# Substitutions in a minibinder against a type III secretion chaperone

Target, a type III secretion system chaperone from unclassified Verrucomicrobiota: MLIEHFKDLLKELGENIGLPDLKSDNDGLCSLRFDDKVTLDFECQESTGALIISSILGALLPHEAKAFYPILLEANLLWGGTGGATIGVDPATLSVFLCYQEKIEGMEFLRFQELIKGFSDTALFWNQRLQQGPGGSDAKAPEISSSTEATSQAGGEALPPLGTTFA

Starting binder, 88 residues: SEERERRKRMFMTLVRRILERFGLSDEFKEKVERAIRRFDADQLESLLHLLIRRHRDLIMRGEEITEEDIIELLRRAAYVHEVNIPLN

Backbone model:
């Protein structure tokens, strides 16, 4: 059963970190908060065989939303700014979601750990980026002066470091 | 605690906003308001996530969210207990 495999992954996570009571509910849902900074919502969707991971990154201010849309679309381009995930905006609340899915069948615990780490890092980056406003980080990125051969080593990046997806 | 109170206020605001989009009676909205007044930030965040997800699923099927849907999601969110897990 795919839900039982997900429960096994959570059990192993709990044992690994000393929290033996870690578990999903009976519908294959689990919310976990990491470093008191990001909440990851997991769903084991039996109908598709997918493990879905999502996080609410924050909400756009109405007067900033239009300026953010092209930034968020660029992040989604070839998954370059999202590490393999996608960013979406709920029109009713302007809540910004990071979403990812992967088949759970055969997923090993090491892969599960990699997903948690990569997704969390991406979610934290975008949470902070959203708080800076649409123009704030573009002016702070020194990597423009060194972009010819190497990525910027300093902070102030508009997007997460480019690379292969964590997926 | 100040960060948790800020999160609680933010998610409470967003939950109220999405509920206004559902065309619910004032009586039912007041019942929902009384129920969520006791939720912490984690429960409110979970509720918002569940409401948005359910609403989007229903839109794809051409259906409207019902009072029974919302009651179910309230029950799920009320039992949320998020564990603070170290990443590093």
């Amino acid at each position: 059963m795919l839900i039982e495999h997900f429960k096994d992954l959570l059990k192993e996570l709990g044992e690994n970190i000393g929290l033996p009571d870690l578990k999903s509910d009976n519908d294959g849902l689990c919310s976990l908060r990491f470093d008191d900074k990001v909440t990851l919502d997991f769903e084991c969707q039996e109908s598709t065989g997918a493990l879905i991971i999502s996080s609410i990154l924050g909400a756009l201010l109405p007067h900033e939303a239009k300026a953010f849309y092209p930034i968020l679309l660029e992040a989604n381009l070839l998954w370059g700014g999202t590490g393999g995930a996608t960013i979406g905006v709920d029109p009713a609340t302007l809540s910004v979601f990071l979403c990812y899915q992967e088949k759970i069948e055969g997923m090993e615990f090491l892969r599960f750990q990699e997903l948690i780490k990569g997704f969390s890092d991406t979610a934290l980056f975008w949470n902070q980026r959203l708080q800076q406003g649409p123009g704030g980080s573009d002016a702070k990125a020194p990597e423009i002066s060194s972009s010819t051969e190497a990525t910027s080593q300093a902070g102030g990046e508009a997007l997460p470091p480019l690379g292969t997806t964590f997926a | 605690s100040e960060e948790r109170e800020r999160r609680k206020r933010m998610f409470m605001t967003l939950v109220r906003r999405i509920l206004e989009r559902f065309g619910l009676s004032d009586e039912f909205k007041e019942k929902v308001e009384r129920a969520i007044r006791r939720f912490d930030a984690d429960q409110l965040e979970s509720l918002l996530h569940l409401l948005i997800r359910r609403h989007r699923d229903l839109i794809m099927r051409g259906e409207e969210i019902t009072e029974e849907d919302i009651i179910e999601l309230l029950r799920r969110a009320a039992y949320v207990h998020e564990v603070n897990i170290p990443l590093n």

The binder's helix 3 lay across target strand residues T39, D41, I56 and F97, while helix 1 reached target D36, A92 and T93. A short binder strand and the following loop paired with the backbone of target R33 and D35. Structures and outcomes alike were computed, not measured in an assay. Residues below are the binder's unless marked as the target's.

## 1. R4Q/E45L/S46H

Relative to the starting design, R4Q/E45L/S46H was predicted to disfavor complex formation. Q4 lost the salt bridge to target D36, and L45 exchanged a hydrogen bond to target T39 for packing against target I56. H46 gained a hydrogen bond to target D41, apparently too little compensation.

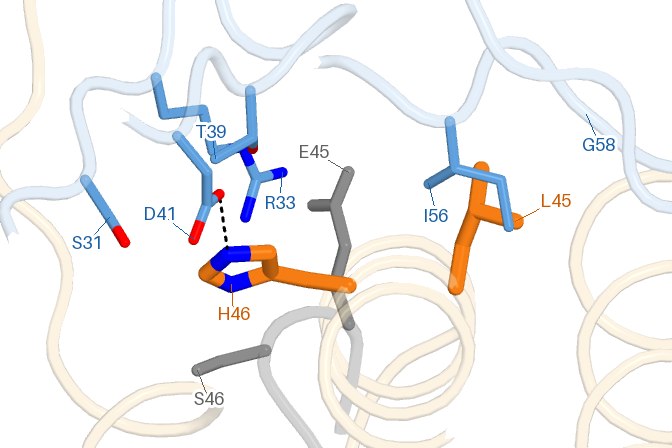
E45L/S46H near target T39, D41 and I56, with old side chains gray, new ones orange and target residues blue. Each close-up shows one of several predicted models, with close polar atoms joined by dashes; the description keeps to bonds found in a majority of the models.

## 2. R76K/N84D

The binder received R76K/N84D, and predicted binding was essentially unchanged. K76, on helix 4, formed salt bridges with target D25 and D27, while D84 kept the hydrogen bonds to the backbone of target D35 and D36. The starting design remained the running best.

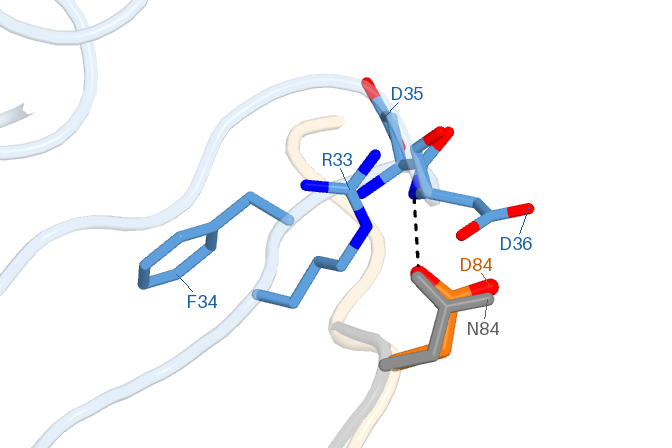
N84D beside target D35 and D36.

## 3. R7T/F11Y/V83F

The modelled effect of R7T/F11Y/V83F on binding was detrimental. On helix 1, T7 lost contact with target R33 and Y11 found no lasting partner. F83 kept its strand pairing and reached target D21 and L22, but E45 lost its hydrogen bond to target T39.

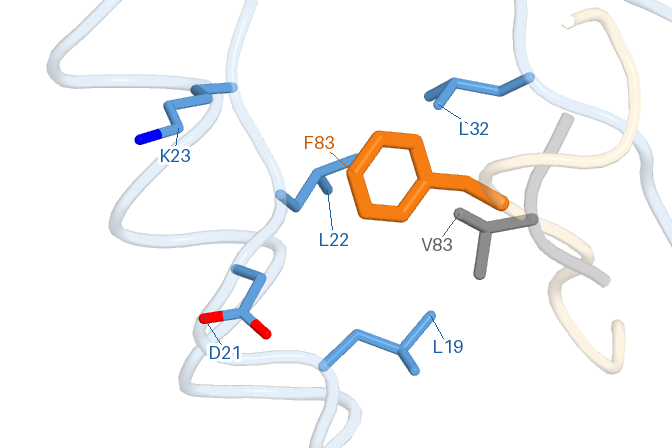
V83F near target D21, L22 and L32.

## 4. R21L/R76W

Per the model, R21L/R76W probably lowered affinity. L21, on helix 1, only grazed target A92, where arginine had packed. W76 lay against target D25, D27 and L29, a largely acidic patch that may suit an uncharged ring poorly.

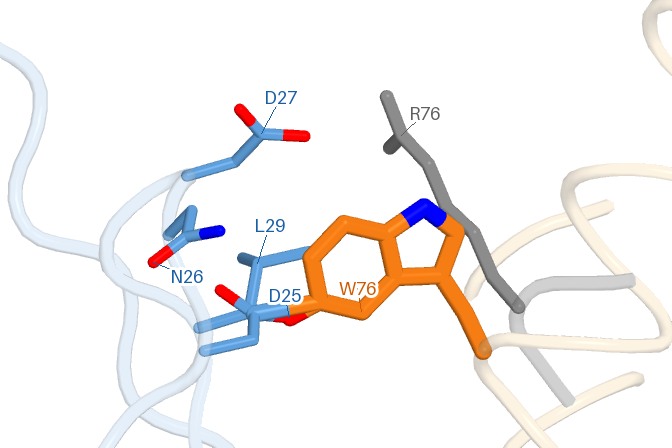
R76W beside target D25, D27 and L29.

## 5. F11Q/R21E/I52F

Relative to the running best, F11Q/R21E/I52F was predicted to strongly disfavor complex formation. No reliable bound structure emerged. Phenylalanine may have crowded the place I52 held against target D90 and F97, or E21 may have repelled that aspartate.

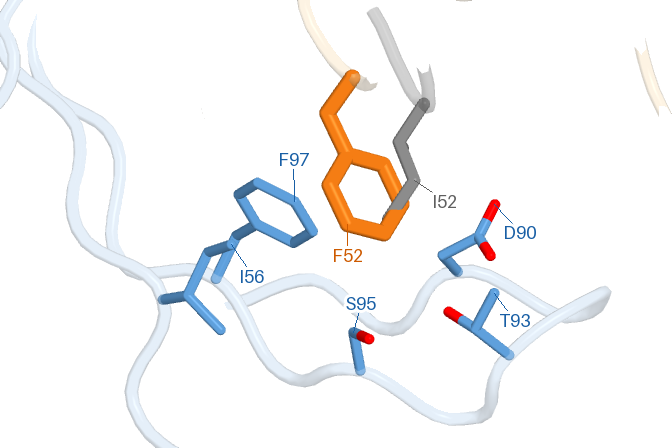
I52F near target D90 and F97.

## 6. I52H/R53K

With I52H/R53K in helix 3, computed binding stayed about the same. H52 retained the packing against target D90 and F97 and hydrogen-bonded to the aspartate. K53 kept the salt bridge to target E43 and added one to target D41. The pair seemed tolerated but was not carried forward.

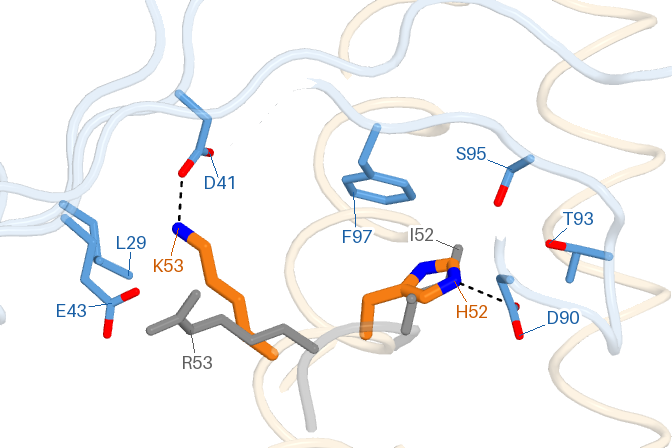
I52H/R53K among target D41, E43, D90 and F97.

## 7. L14Y/E45D

The predicted effect of L14Y/E45D on binding was unfavorable. Position 14, on helix 1, moved from target A59 to target T93 and S95. The shorter D45 lost the hydrogen bond to target T39 and sat near target D41, suggesting charge repulsion.

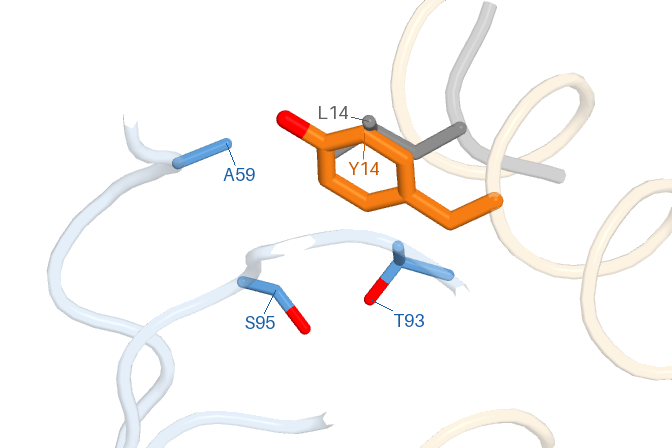
L14Y near target A59, T93 and S95.

## 8. E45L/R53K/N84K

Per the model, E45L/R53K/N84K probably reduced affinity. L45 again gave up target T39, and K84 lost the hydrogen bonds to the backbone of target D35 and D36. K53 made the same salt bridges as in design 6, so the other substitutions were likelier causes.

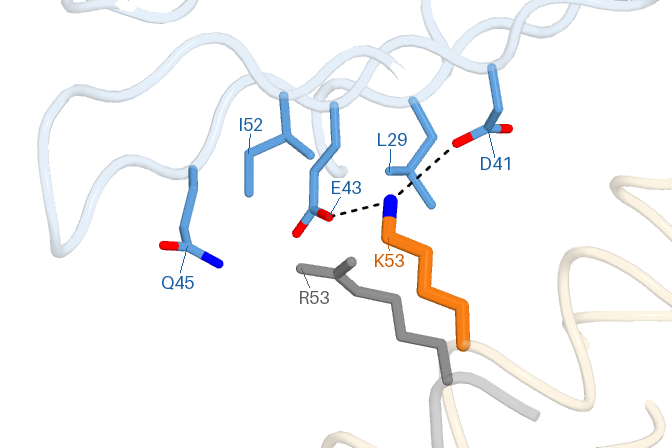
R53K beside target D41 and E43.

## 9. E45L/I85V

Against the running best, E45L/I85V was predicted to disfavor complex formation severely. The binder could not be placed reliably. Besides the loss of E45's polar group, the smaller valine may have underfilled the space I85 had occupied against target I17, L32 and F34.

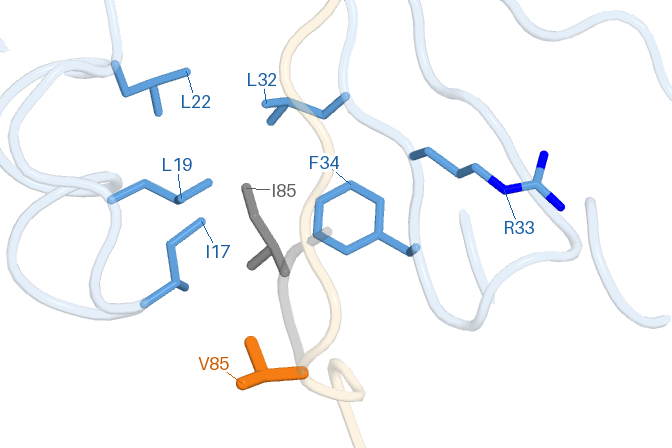
I85V near target I17, L32 and F34.

## 10. I65V/H81Y

The binder received I65V/H81Y, and the predicted outcome for binding was an improvement. H81 had only brushed target S31. Y81 packed against target L22, C30 and L32, hydrogen-bonded to the backbone of target D21 and K23, and paired as a strand with target S31 and R33.

Loop position 65 had no lasting contact before or after, so tyrosine, with its hydrophobic ring and polar tip, was the likelier contributor, though it was not tested alone. Both substitutions entered the running best.

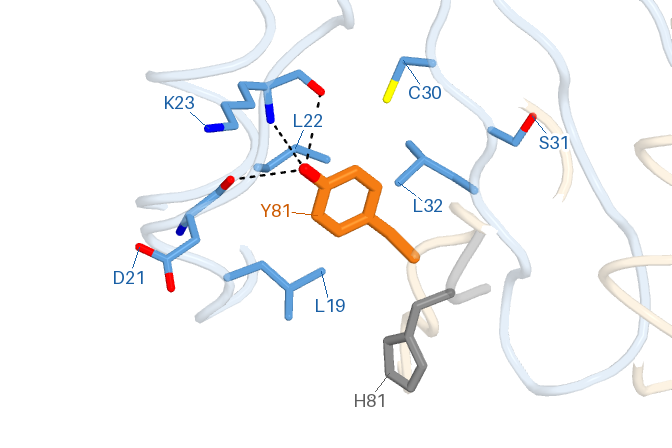
H81Y among target D21, L22, K23, C30 and L32, with the old binder laid onto the new pose.

## 11. R4D/L48I

The computed effect of R4D/L48I on binding was strongly detrimental. No dependable complex was obtained. D4 reversed the charge that had paired with target D36, and the β-branched I48 may have fitted target I56 less well than leucine.

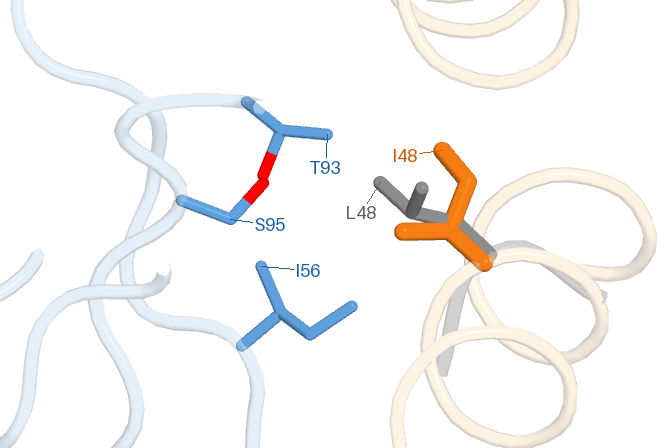
L48I near target I56, T93 and S95.

## 12. R4Q/R7K/I52V

According to the model, R4Q/R7K/I52V probably lowered affinity. K7 stayed near the like-charged target R33, and V52 still touched target D90 and F97. The clearest loss, as in design 1, included the salt bridge from position 4 to target D36.

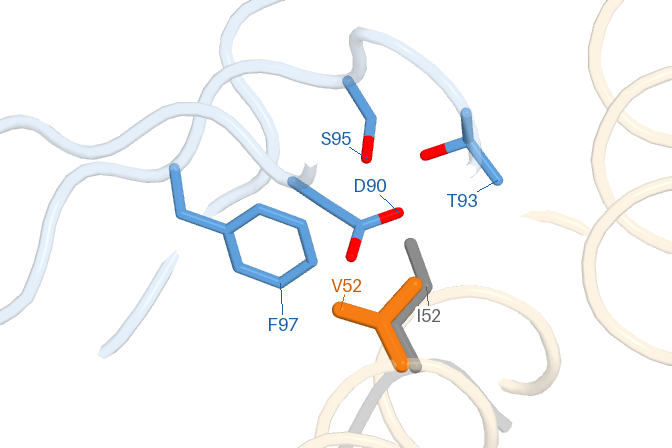
I52V beside target D90 and F97.

## 13. F11M/Y81L/N88Q

Relative to the running best, F11M/Y81L/N88Q was predicted to disfavor complex formation. L81 retained only the contact with target L22, losing tyrosine's hydrogen bonds and broader packing. Positions 11 and 88 hardly engaged the target either way, which pointed toward Y81L.

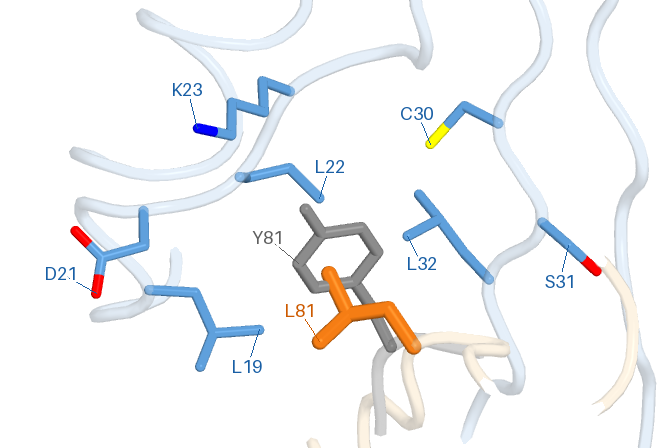
Y81L near target L22, C30 and L32.

## 14. L48S/Y81Q

L48S/Y81Q was introduced, and predicted binding declined. The small S48 nearly lost touch with target I56. Q81 kept a hydrogen bond to the backbone of target K23 but none of the ring's packing, so both substitutions removed hydrophobic contact.

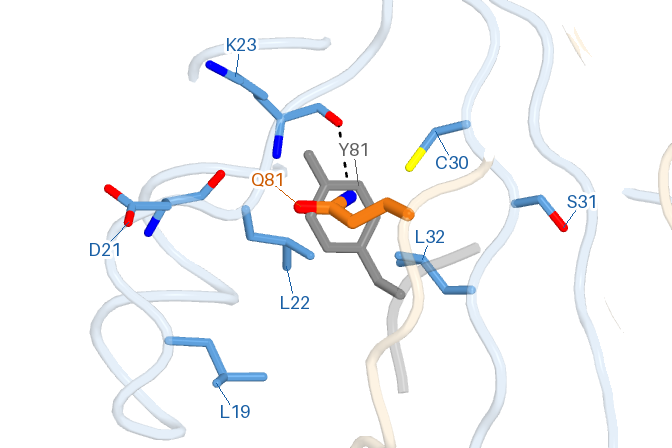
Y81Q near target L22, K23 and L32.

## 15. R17L/R76K/I85F

The modelled effect of R17L/R76K/I85F on binding was favorable. K76 kept arginine's salt bridge to target D27, added one to target D25 and touched target L29. F85 stayed against target I17 and gained a backbone hydrogen bond to target D35, while position 17 on helix 1 remained peripheral.

R76K had brought no gain alongside N84D in design 2, so its bridges might not explain this result. All three substitutions were carried forward.

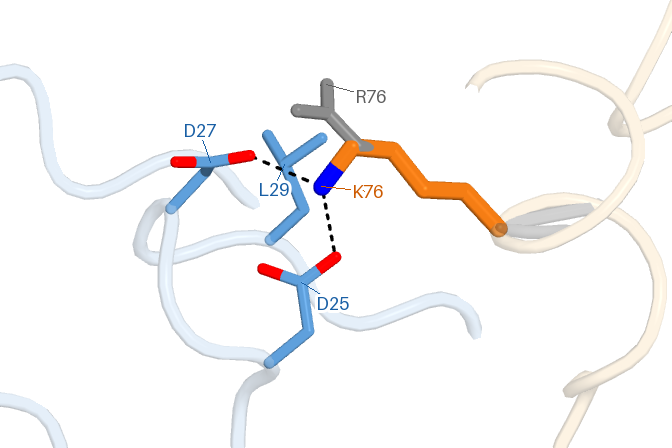
R76K beside target D25, D27 and L29.

## 16. L48Y/Y81E/L87M

Per the model, L48Y/Y81E/L87M probably lowered affinity sharply. With no trustworthy bound structure, the cause was uncertain. E81 put a charge where the ring had met hydrophobic residues, Y48 added bulk near target I56, and M87 replaced the leucine against target F34.

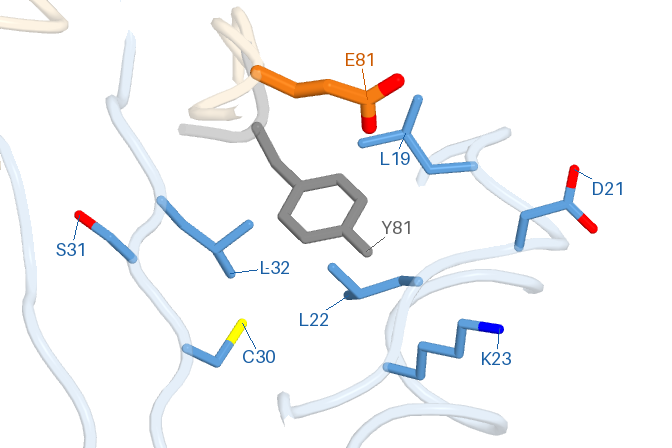
Y81E near target L19, L22, C30 and L32.

## 17. K31R/D42S/Y79R

Relative to the running best, K31R/D42S/Y79R seemed to leave predicted complex formation unaffected. S42, on helix 3, shed both a salt bridge to target R33 and a likely repulsion from target D36, which may have cancelled. Loop residue R79 hydrogen-bonded to the backbone of target K23, and position 31 stayed out of contact. None was kept.

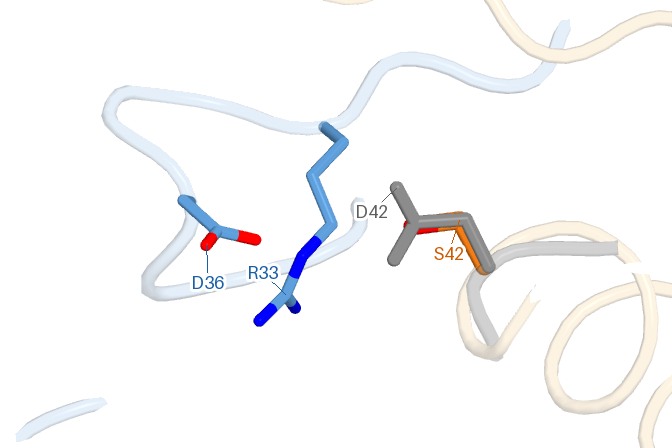
D42S beside target R33 and D36.

## 18. R4K/D42E/L50R

The binder received R4K/D42E/L50R, and computed binding declined. K4 and E42 preserved the salt bridges to target D36 and R33, respectively. R50, on helix 3, gained one to target D25, where leucine had only skimmed target L29. These contacts did not explain the decline.

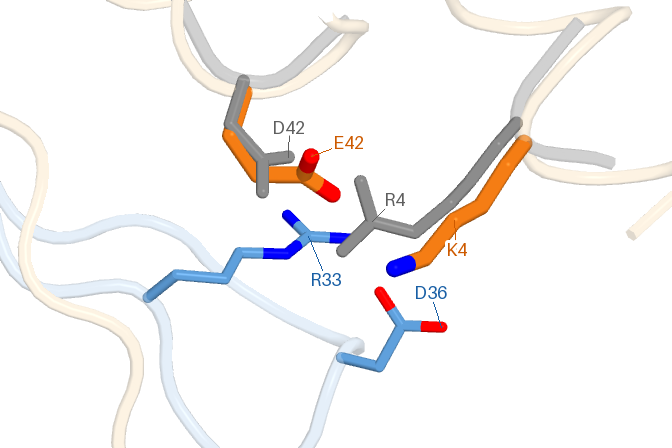
D42E and R4K beside target R33 and D36.

## What the predictions favored

The overall best was design 15, which carried R17L/I65V/R76K/H81Y/I85F and had a confidently predicted interface.

Final sequence: SEERERRKRMFMTLVRLILERFGLSDEFKEKVERAIRRFDADQLESLLHLLIRRHRDLIMRGEEVTEEDIIELLRKAAYVYEVNFPLN

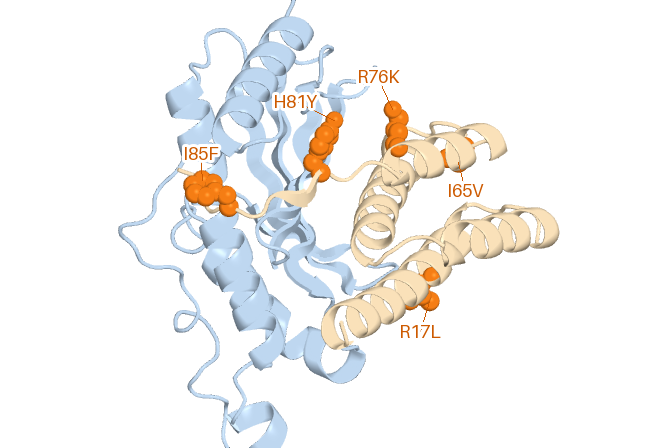
The final complex, with the target pale blue, the binder pale orange and side chains that differ from the start as orange spheres.

The predictions favored a binder strand paired along target S31, R33 and D35. Tyrosine at 81 appeared to anchor it, combining packing against target L19, L22, C30 and L32 with hydrogen bonds to the neighboring loop. Hydrophobic V83, F85 and L87 together covered target I17, L32 and F34.

On helix 3, the favored design held leucine at 48 against target I56, glutamate at 45 reaching target R33 and T39, and H49 hydrogen-bonded to target S54. Position 52 accepted isoleucine or, alongside K53, histidine. Basic residues met the target's acids: R4 at target D36, R53 at target E43, and K76 at target D25 and D27.

The predictions argued against replacing R4, E45, L48 or Y81, even conservatively. Every such design fared worse, although each also carried other substitutions. Extra salt bridges were no guarantee of better predicted binding.